# Nanobody variants against a MoaB/Mog domain-containing protein

A tyrosine projects from a helix of the target, a MoaB/Mog domain-containing protein from Thermoproteota, beside a nonpolar patch edged with charged residues.

Target sequence: MARWGLVVTSDRVKADPSLDRITPALRRMLAENGHELAYAAVAGNDPVEILYRLAEALYKGAEVVLVTGGTGPSPRDVSADLAARLCDRVLPGVGEEFRRRSLEQGVANAVLSRAMACSFRDRLIVVSPGNPDAAKLMAELLLGVVDHALHQLRGHRHGER

Starting nanobody: EVQLLESGGGEVQPGGSLRLSCAASGFTISENMMSWYRQAPGKQREWVSVILPNGITMYAESVKGRFTISRDNAKNTLYLQMSSLRAEDTAVYYCVRWAFPPSPSPYGPNAYWGQGTLVTVKP

Predicted starting complex, target first:
């Protein structure tokens, strides 16, 4: 059971919250898997606002924060860079598996995505592309590992090996 | 009551330097996310720099390497040291506080803006 935060990055959704397809889908998916969406916010594409909402999620107790959007190669795609500046340790396998699964689903441009995950103290920060299918794929990937990852980050022993 | 008092703006030649100050009262700057924004004539406001409570700093690409954000916690004052100034840096510069603890509502106002200080870089 984990408490999740979501930061949707989109100027369009900030201006018109009815366009948010990610938050309701994630809330349902998490609830169906015994997790909770404890924080949700929309940030415009302003890096300071994105940082603020990420910090707010962590402050309010989110154990996993998913930031959606800002993973492309352009100079305005800043979310992965912002997360990387906060991270204790990057978990490269998460981004690698996300791209691999995206390619299997026919998303050829996944090789250009800077989607990633990292630890921040005893928390996880995760960044996915901003479209709903990508956000759902990243969340599905994380649901398979998040309880174990959070246990490890808190210094709990994991078996005898 | 929260106040942000910017100063240090003025006219400068290209390649020159200025240091902007933002004296804060009503809250502790080291416990908040503090930032600088700017607005050039006819343009939208844009972020310039941010400093987090843990001391991490970040900069817009257009100013990286030329501007330095810092704070003096004893004086409760935020600074922006600007060097190698260019004509495109001409703008009103704003000190902005992002409140901690955050508002209970995710839609509530969490940013407090100063009045701004004008920086003019001569052509």
């Amino acid at each position: 059971m984990a408490r999740w935060g979501l930061v949707v990055t989109s100027d369009r959704v900030k201006a018109d919250p009815s366009l948010d397809r990610i938050t309701p889908a994630l809330r349902r998916m998490l609830a169906e898997n015994g997790h909770e969406l404890a924080y949700a916010a929309v940030a415009g594409n302003d890096p300071v606002e994105i940082l603020y909402r990420l910090a707010e999620a962590l402050y309010k107790g989110a154990e996993v924060v998913l930031v959606t959007g800002g993973t492309g190669p352009s100079p305005r795609d800043v979310s992965a860079d912002l997360a990387a500046r906060l991270c204790d340790r990057v978990l490269p396998g998460v981004g690698e598996e996300f791209r691999r699964r995206s390619l299997e689903q026919g998303v050829a441009n996944a090789v250009l995505s800077r989607a990633m995950a990292c630890s921040f103290r005893d928390r996880l920060i995760v960044v996915s592309p901003g479209n709903p299918d990508a956000a759902k794929l990243m969340a599905e990937l994380l649901l398979g590992v998040v309880d174990h990852a959070l246990h490890q980050l808190r210094g709990h022993r994991h078996g005898e090996r | 009551e929260v106040q942000l008092l910017e100063s240090g703006g003025g006219e400068v030649q290209p390649g020159g330097s200025l240091r902007l100050s933002c004296a804060a009262s009503g809250f502790t700057i080291s416990e908040n996310m503090m930032s600088w924004y700017r607005q050039a004539p006819g343009k939208q406001r844009e972020w310039v720099s941010v400093i987090l409570p843990n001391g991490i700093t970040m900069y817009a690409e257009s100013v990286k390497g030329r501007f330095t954000i810092s704070r003096d916690n004893a004086k409760n004052t935020l600074y922006l040291q600007m060097s190698s100034l260019r004509a495109e840096d001409t703008a009103v510069y704003y000190c902005v506080r992002w409140a901690f603890p955050p508002s209970p509502s995710p839609y509530g106002p969490n940013a407090y803006w100063g009045q701004g200080t004008l920086v003019t870089v001569k052509p």

That tyrosine, target Y52, meets binder M33 in CDR1 and W98, A99, F100 and N110 in CDR3. Numbering is sequential along each chain. All structures and binding outcomes here are computed, and none is measured. Each design is compared with the template, the best design so far, and replacements carry forward only where stated.

## F100D

F100D makes the nanobody far less likely to bind, by the model. This CDR3 phenylalanine rests against target Y52 and A55, and the variant has no reliable pose. A short, charged side chain probably cannot replace the ring's packing.

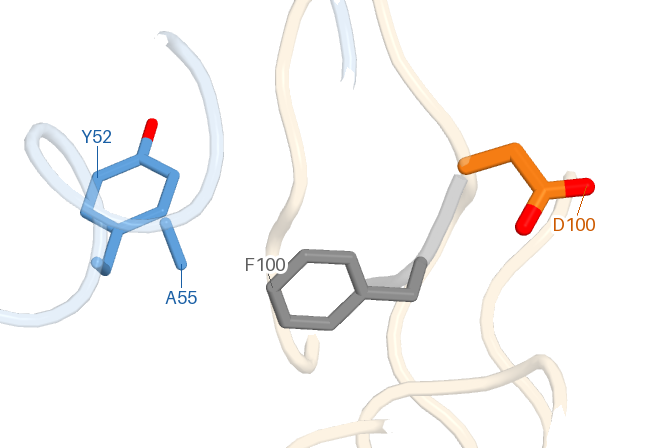
F100D near target Y52 and A55, with the old side chain gray, the new one orange and target residues blue. These views use one predicted model apiece and draw its polar contacts as dashes; the text goes by what most predictions agree on, which may be fewer bonds.

## M58Q/A99I/F100K/S103Y

M58Q/A99I/F100K/S103Y is predicted to diminish binding sharply. Polar groups replace binder M58, which lies against target L51, L82 and R85, and the F100 ring. Lost nonpolar packing is plausible, but the pose is uncertain and no replacement is isolated.

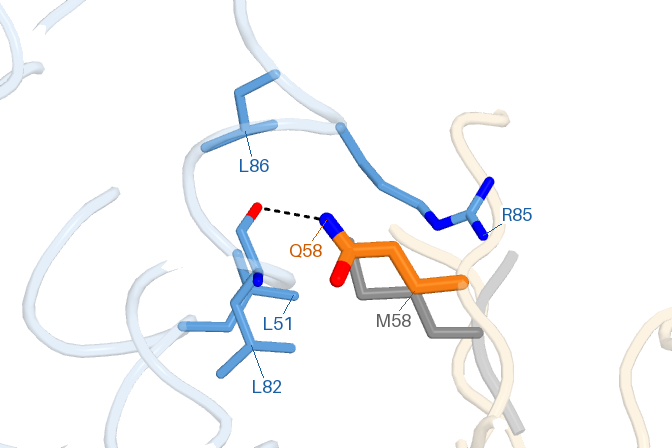
M58Q with target L51, L82, R85 and L86.

## I56E

With I56E, modelled binding becomes much less likely. The CDR2 isoleucine contacts target L86, whereas glutamate finds no lasting partner, suggesting that this leucine needs a nonpolar neighbour.

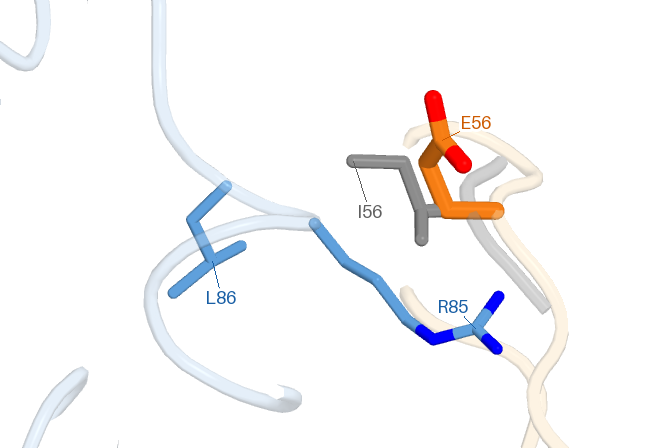
I56E beside target R85 and L86.

## V50Q/T57Q/W98P/F100L

V50Q/T57Q/W98P/F100L greatly diminishes predicted binding. In the template, binder V50 touches target V48, and binder W98 spans target V48, E49 and Y52. The variant cannot be placed reliably. Removing the rings at binder positions 98 and 100 may contribute, though the effects cannot be separated.

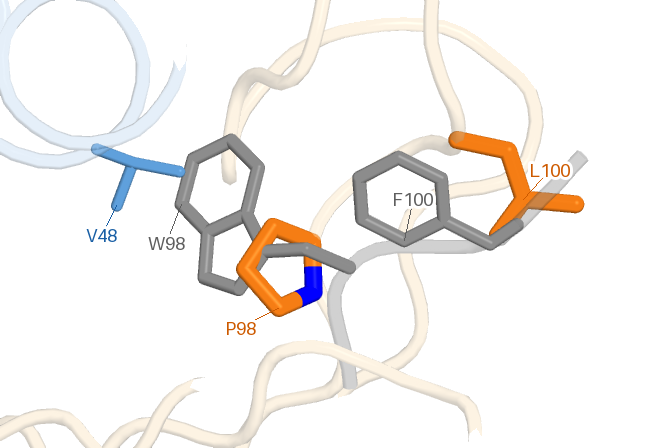
W98P/F100L near target V48, with the template laid onto the new pose.

## A99P/P102E/S103E/S105N

The CDR3 design A99P/P102E/S103E/S105N is far less likely to bind, by the model. Beforehand, the binder's A99 backbone hydrogen-bonds to target Y52, and its P102 meets target E56 and Y59. Proline at 99 removes a backbone NH and could distort the loop, but no dependable pose identifies the cause.

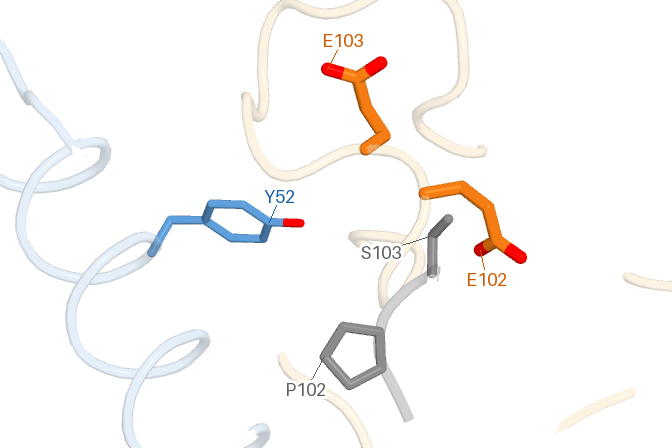
P102E/S103E near target Y52, with the template overlaid on the new pose.

## M33Y/F100L/P102Y/P104D

Predicted binding diminishes steeply with M33Y/F100L/P102Y/P104D. Binder M33 fits against target V48, L51 and Y52, where a rigid tyrosine might be too bulky. The pose is unresolved, and the CDR3 replacements could equally be responsible.

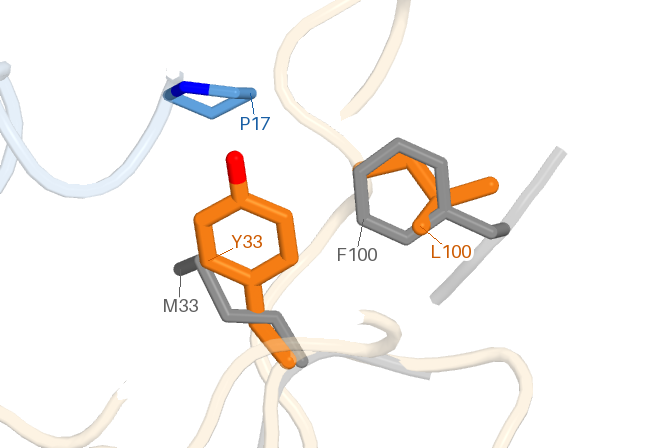
M33Y/F100L near target P17, with the template overlaid on the new pose.

## S103W

S103W is expected to diminish binding greatly. The CDR3 serine only grazes target Y52, E56 and K60. Tryptophan leaves the pose uncertain, perhaps because the loop cannot accommodate its bulk.

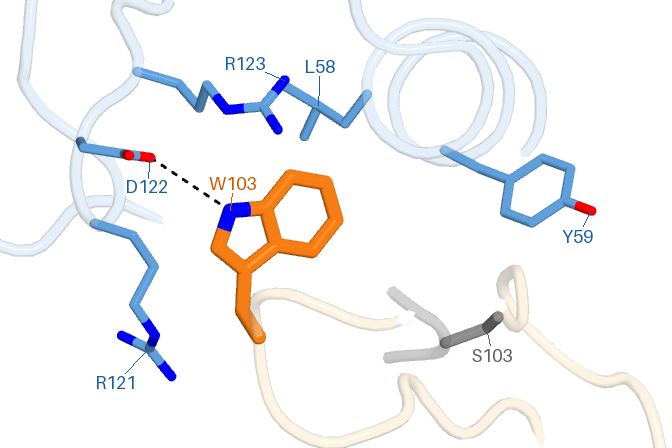
S103W with target L58, Y59, R121, D122 and R123, the template overlaid on the new pose.

## S35V

The model makes S35V much less likely to bind. Binder S35, in CDR1, sits against target V48. Although valine is a natural partner for valine, the variant has no trustworthy pose, so space here may be too tight for a branched side chain.

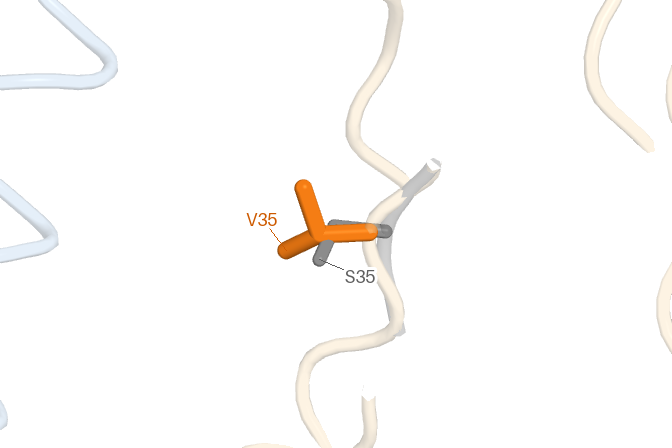
S35V, with the template overlaid on the new pose.

## P104F

P104F strongly diminishes computed binding. This CDR3 proline merely brushes target K60, so its contacts explain little. The variant lacks a settled pose, possibly because proline helps shape the loop.

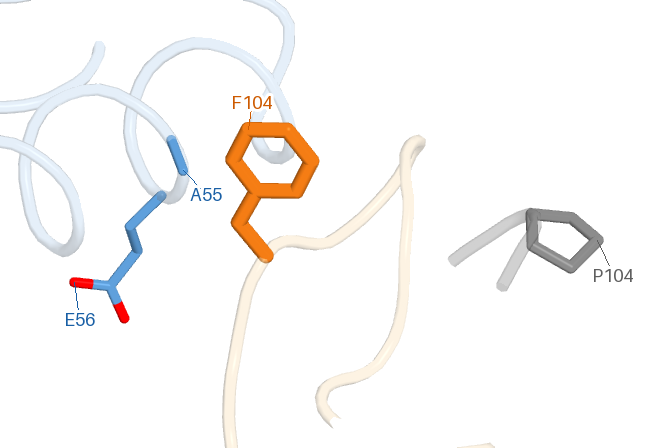
P104F near target A55 and E56, with the template overlaid on the new pose.

## S105D

S105D is predicted to boost binding and joins the template. Neither side chain at this CDR3 position holds a steady target contact, but binder F100 now reaches target Y59. The benefit may be indirect, through loop conformation.

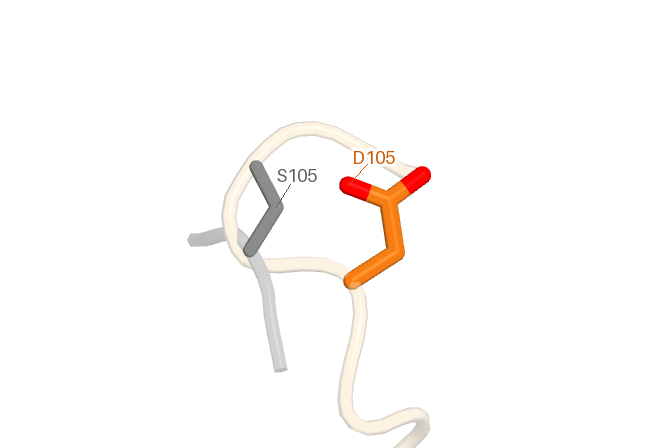
S105D in the binder.

## V50F

V50F leaves the design far less likely to bind, by the model. The CDR2 valine nestles against target V48, and phenylalanine yields no reliable placement. Its ring probably crowds this patch.

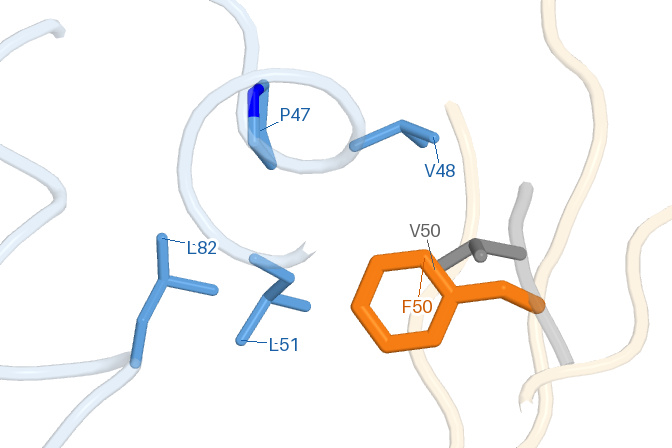
V50F with target P47, V48, L51 and L82.

## V50I/F100I/P101L/N110H

V50I/F100I/P101L/N110H is predicted to diminish binding severely. In the template, binder F100 and P101 both touch target Y59, and binder N110 hydrogen-bonds to target Y52. These contacts may be disrupted, but the new pose is uncertain and no single replacement can be blamed.

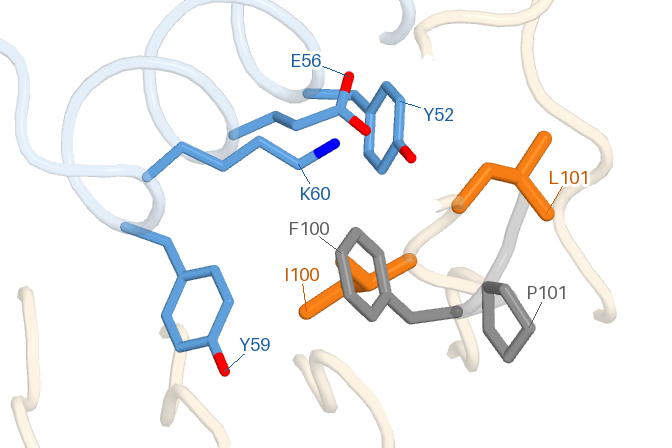
F100I/P101L with target Y52, E56, Y59 and K60, the template overlaid on the new pose.

## N110Y

The N110Y design is more likely to bind, by the model, and becomes the template, retaining S105D. The CDR3 tyrosine still lies against target Y52, trades the hydrogen bond there for one to target E49, and adds packing with target R53. Its longer reach and polar tip plausibly explain the gain.

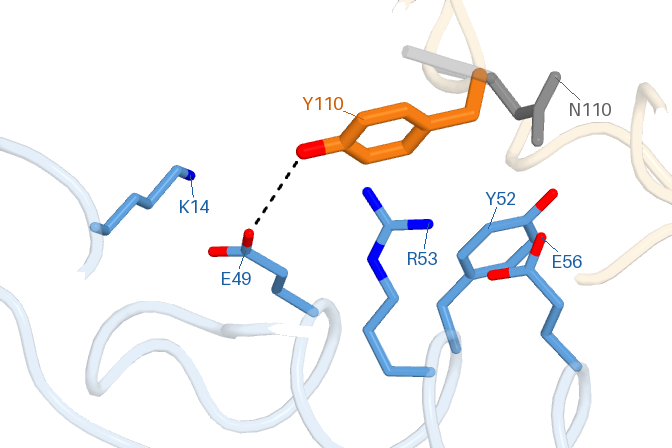
N110Y among target K14, E49, Y52, R53 and E56.

## T57E

T57E leaves predicted binding about the same and is not kept. This CDR2 position hydrogen-bonds to target R85 through its backbone before and after, which may explain the tolerance.

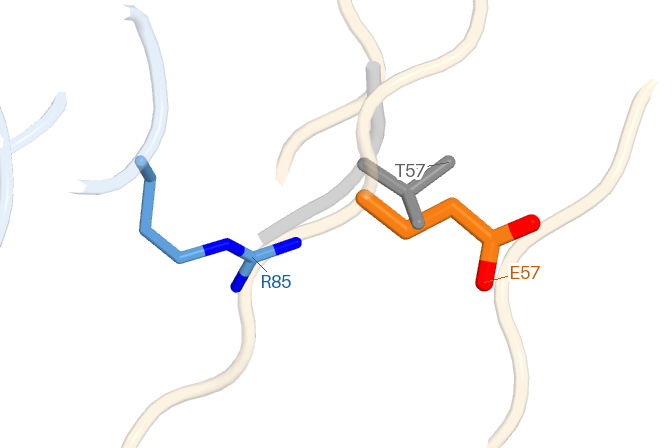
T57E beside target R85.

## P102N

With P102N, computed binding diminishes sharply. The proline's packing against target E56 and Y59 disappears, and asparagine gains no stable partner. The pose shifts, separating binder P101 from target Y59 and binder Y110 from target R53. In this template, the proline seems to help position CDR3.

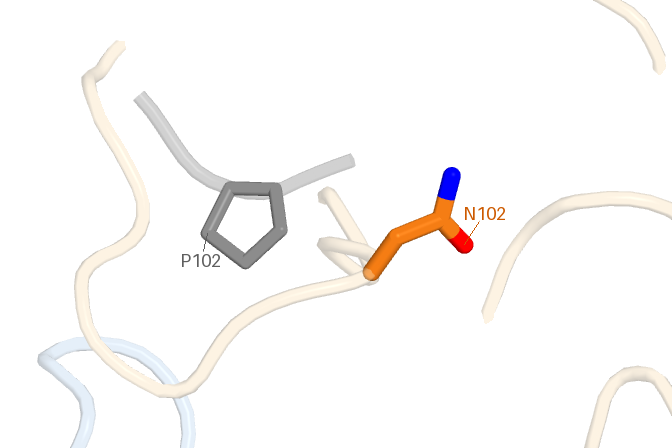
P102N, with the template overlaid on the new pose.

## Y110R

The Y110R design is about as likely to bind as the template, by the model, so tyrosine stays. Arginine keeps the packing against target Y52 and R53 and forms a salt bridge with target E56. Losing the hydrogen bond to target E49 and approaching the target's positive R53 and K60 may offset that bridge.

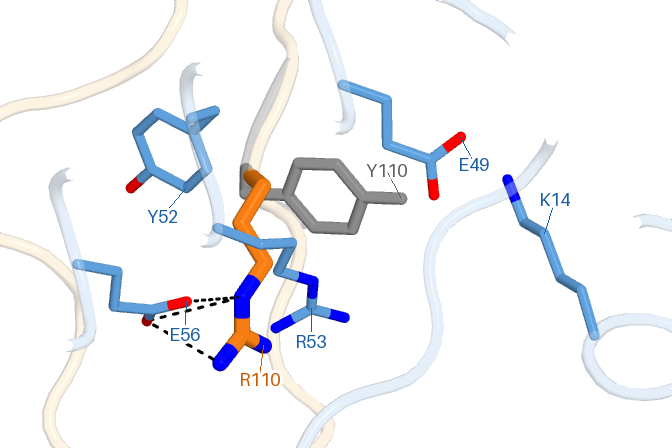
Y110R among target K14, E49, Y52, R53 and E56.

## M58A

M58A is predicted to diminish binding greatly. The CDR2 methionine lies across target L51, R85 and L86, while alanine only skims target L82 and R85. A methyl group appears too short to fill this space.

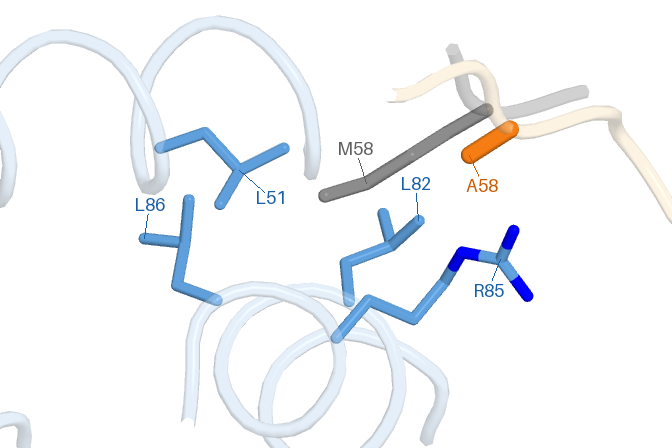
M58A with target L51, L82, R85 and L86.

## P101I/P102E/G108K/Y110N

P101I/P102E/G108K/Y110N boosts predicted binding and is adopted. The prolines' packing against target Y59 gives way to light contact between binder I101 and target E56 and K60, and a backbone hydrogen bond from binder E102 to target K60. Binder K108 grazes target R53. The restored N110 gives up tyrosine's contacts and bonds to target Y52 through its backbone.

Elsewhere, binder V50 and L52 gain packing with target L51, and binder P104 with target E56. The interface appears to resettle, with no replacement separable as the cause. Proline at 102 is evidently dispensable in this combination.

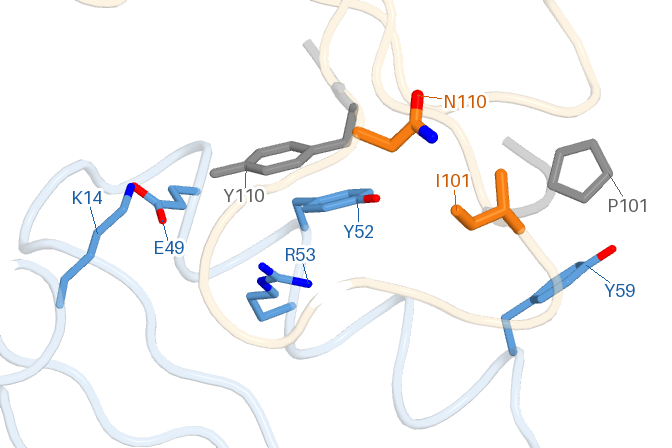
Y110N/P101I with target K14, E49, Y52, R53 and Y59.

## P101I/P102E/S105D/G108K and the site's preferences

The best design overall differs from the start by P101I/P102E/S105D/G108K and is far more likely to bind, by the model, with a confidently predicted interface.

Final sequence: EVQLLESGGGEVQPGGSLRLSCAASGFTISENMMSWYRQAPGKQREWVSVILPNGITMYAESVKGRFTISRDNAKNTLYLQMSSLRAEDTAVYYCVRWAFIESPDPYKPNAYWGQGTLVTVKP

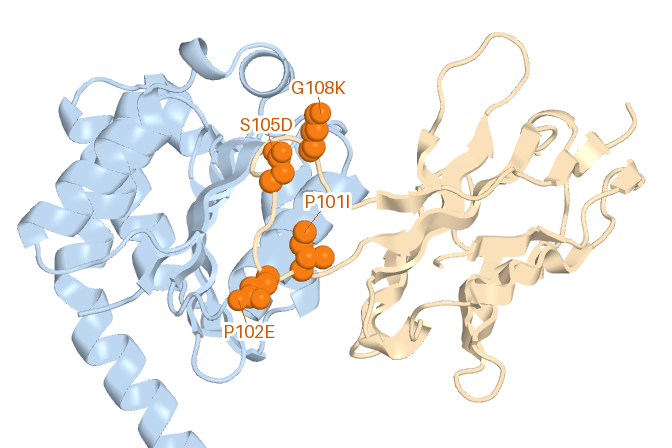
The final complex, with the target pale blue, the binder pale orange and side chains differing from the start as orange spheres.

The predictions favor close nonpolar packing around target V48, L51 and Y52, supplied by binder M33, W47, V50, L52 and W98, with an aromatic F100 extending to target Y59. Binder I56 and M58 need substantial nonpolar side chains to cover target L86, R85 and L51.

Polar contacts complete the site. Binder Y37 hydrogen-bonds to target D46, while the backbone at binder positions 57, 99, 102, 105, 106 and 110 engages target R85, Y52, K60, R53 and V42. Aspartate is favored at binder position 105, position 57 tolerates glutamate, and position 110 accepts asparagine, tyrosine or arginine, depending on context.

In the binder, the predictions disfavor acidic side chains at 56 and 100, truncation at 58, added bulk at 35, large aromatics at 50, 103 and 104, and a lone asparagine replacement at 102.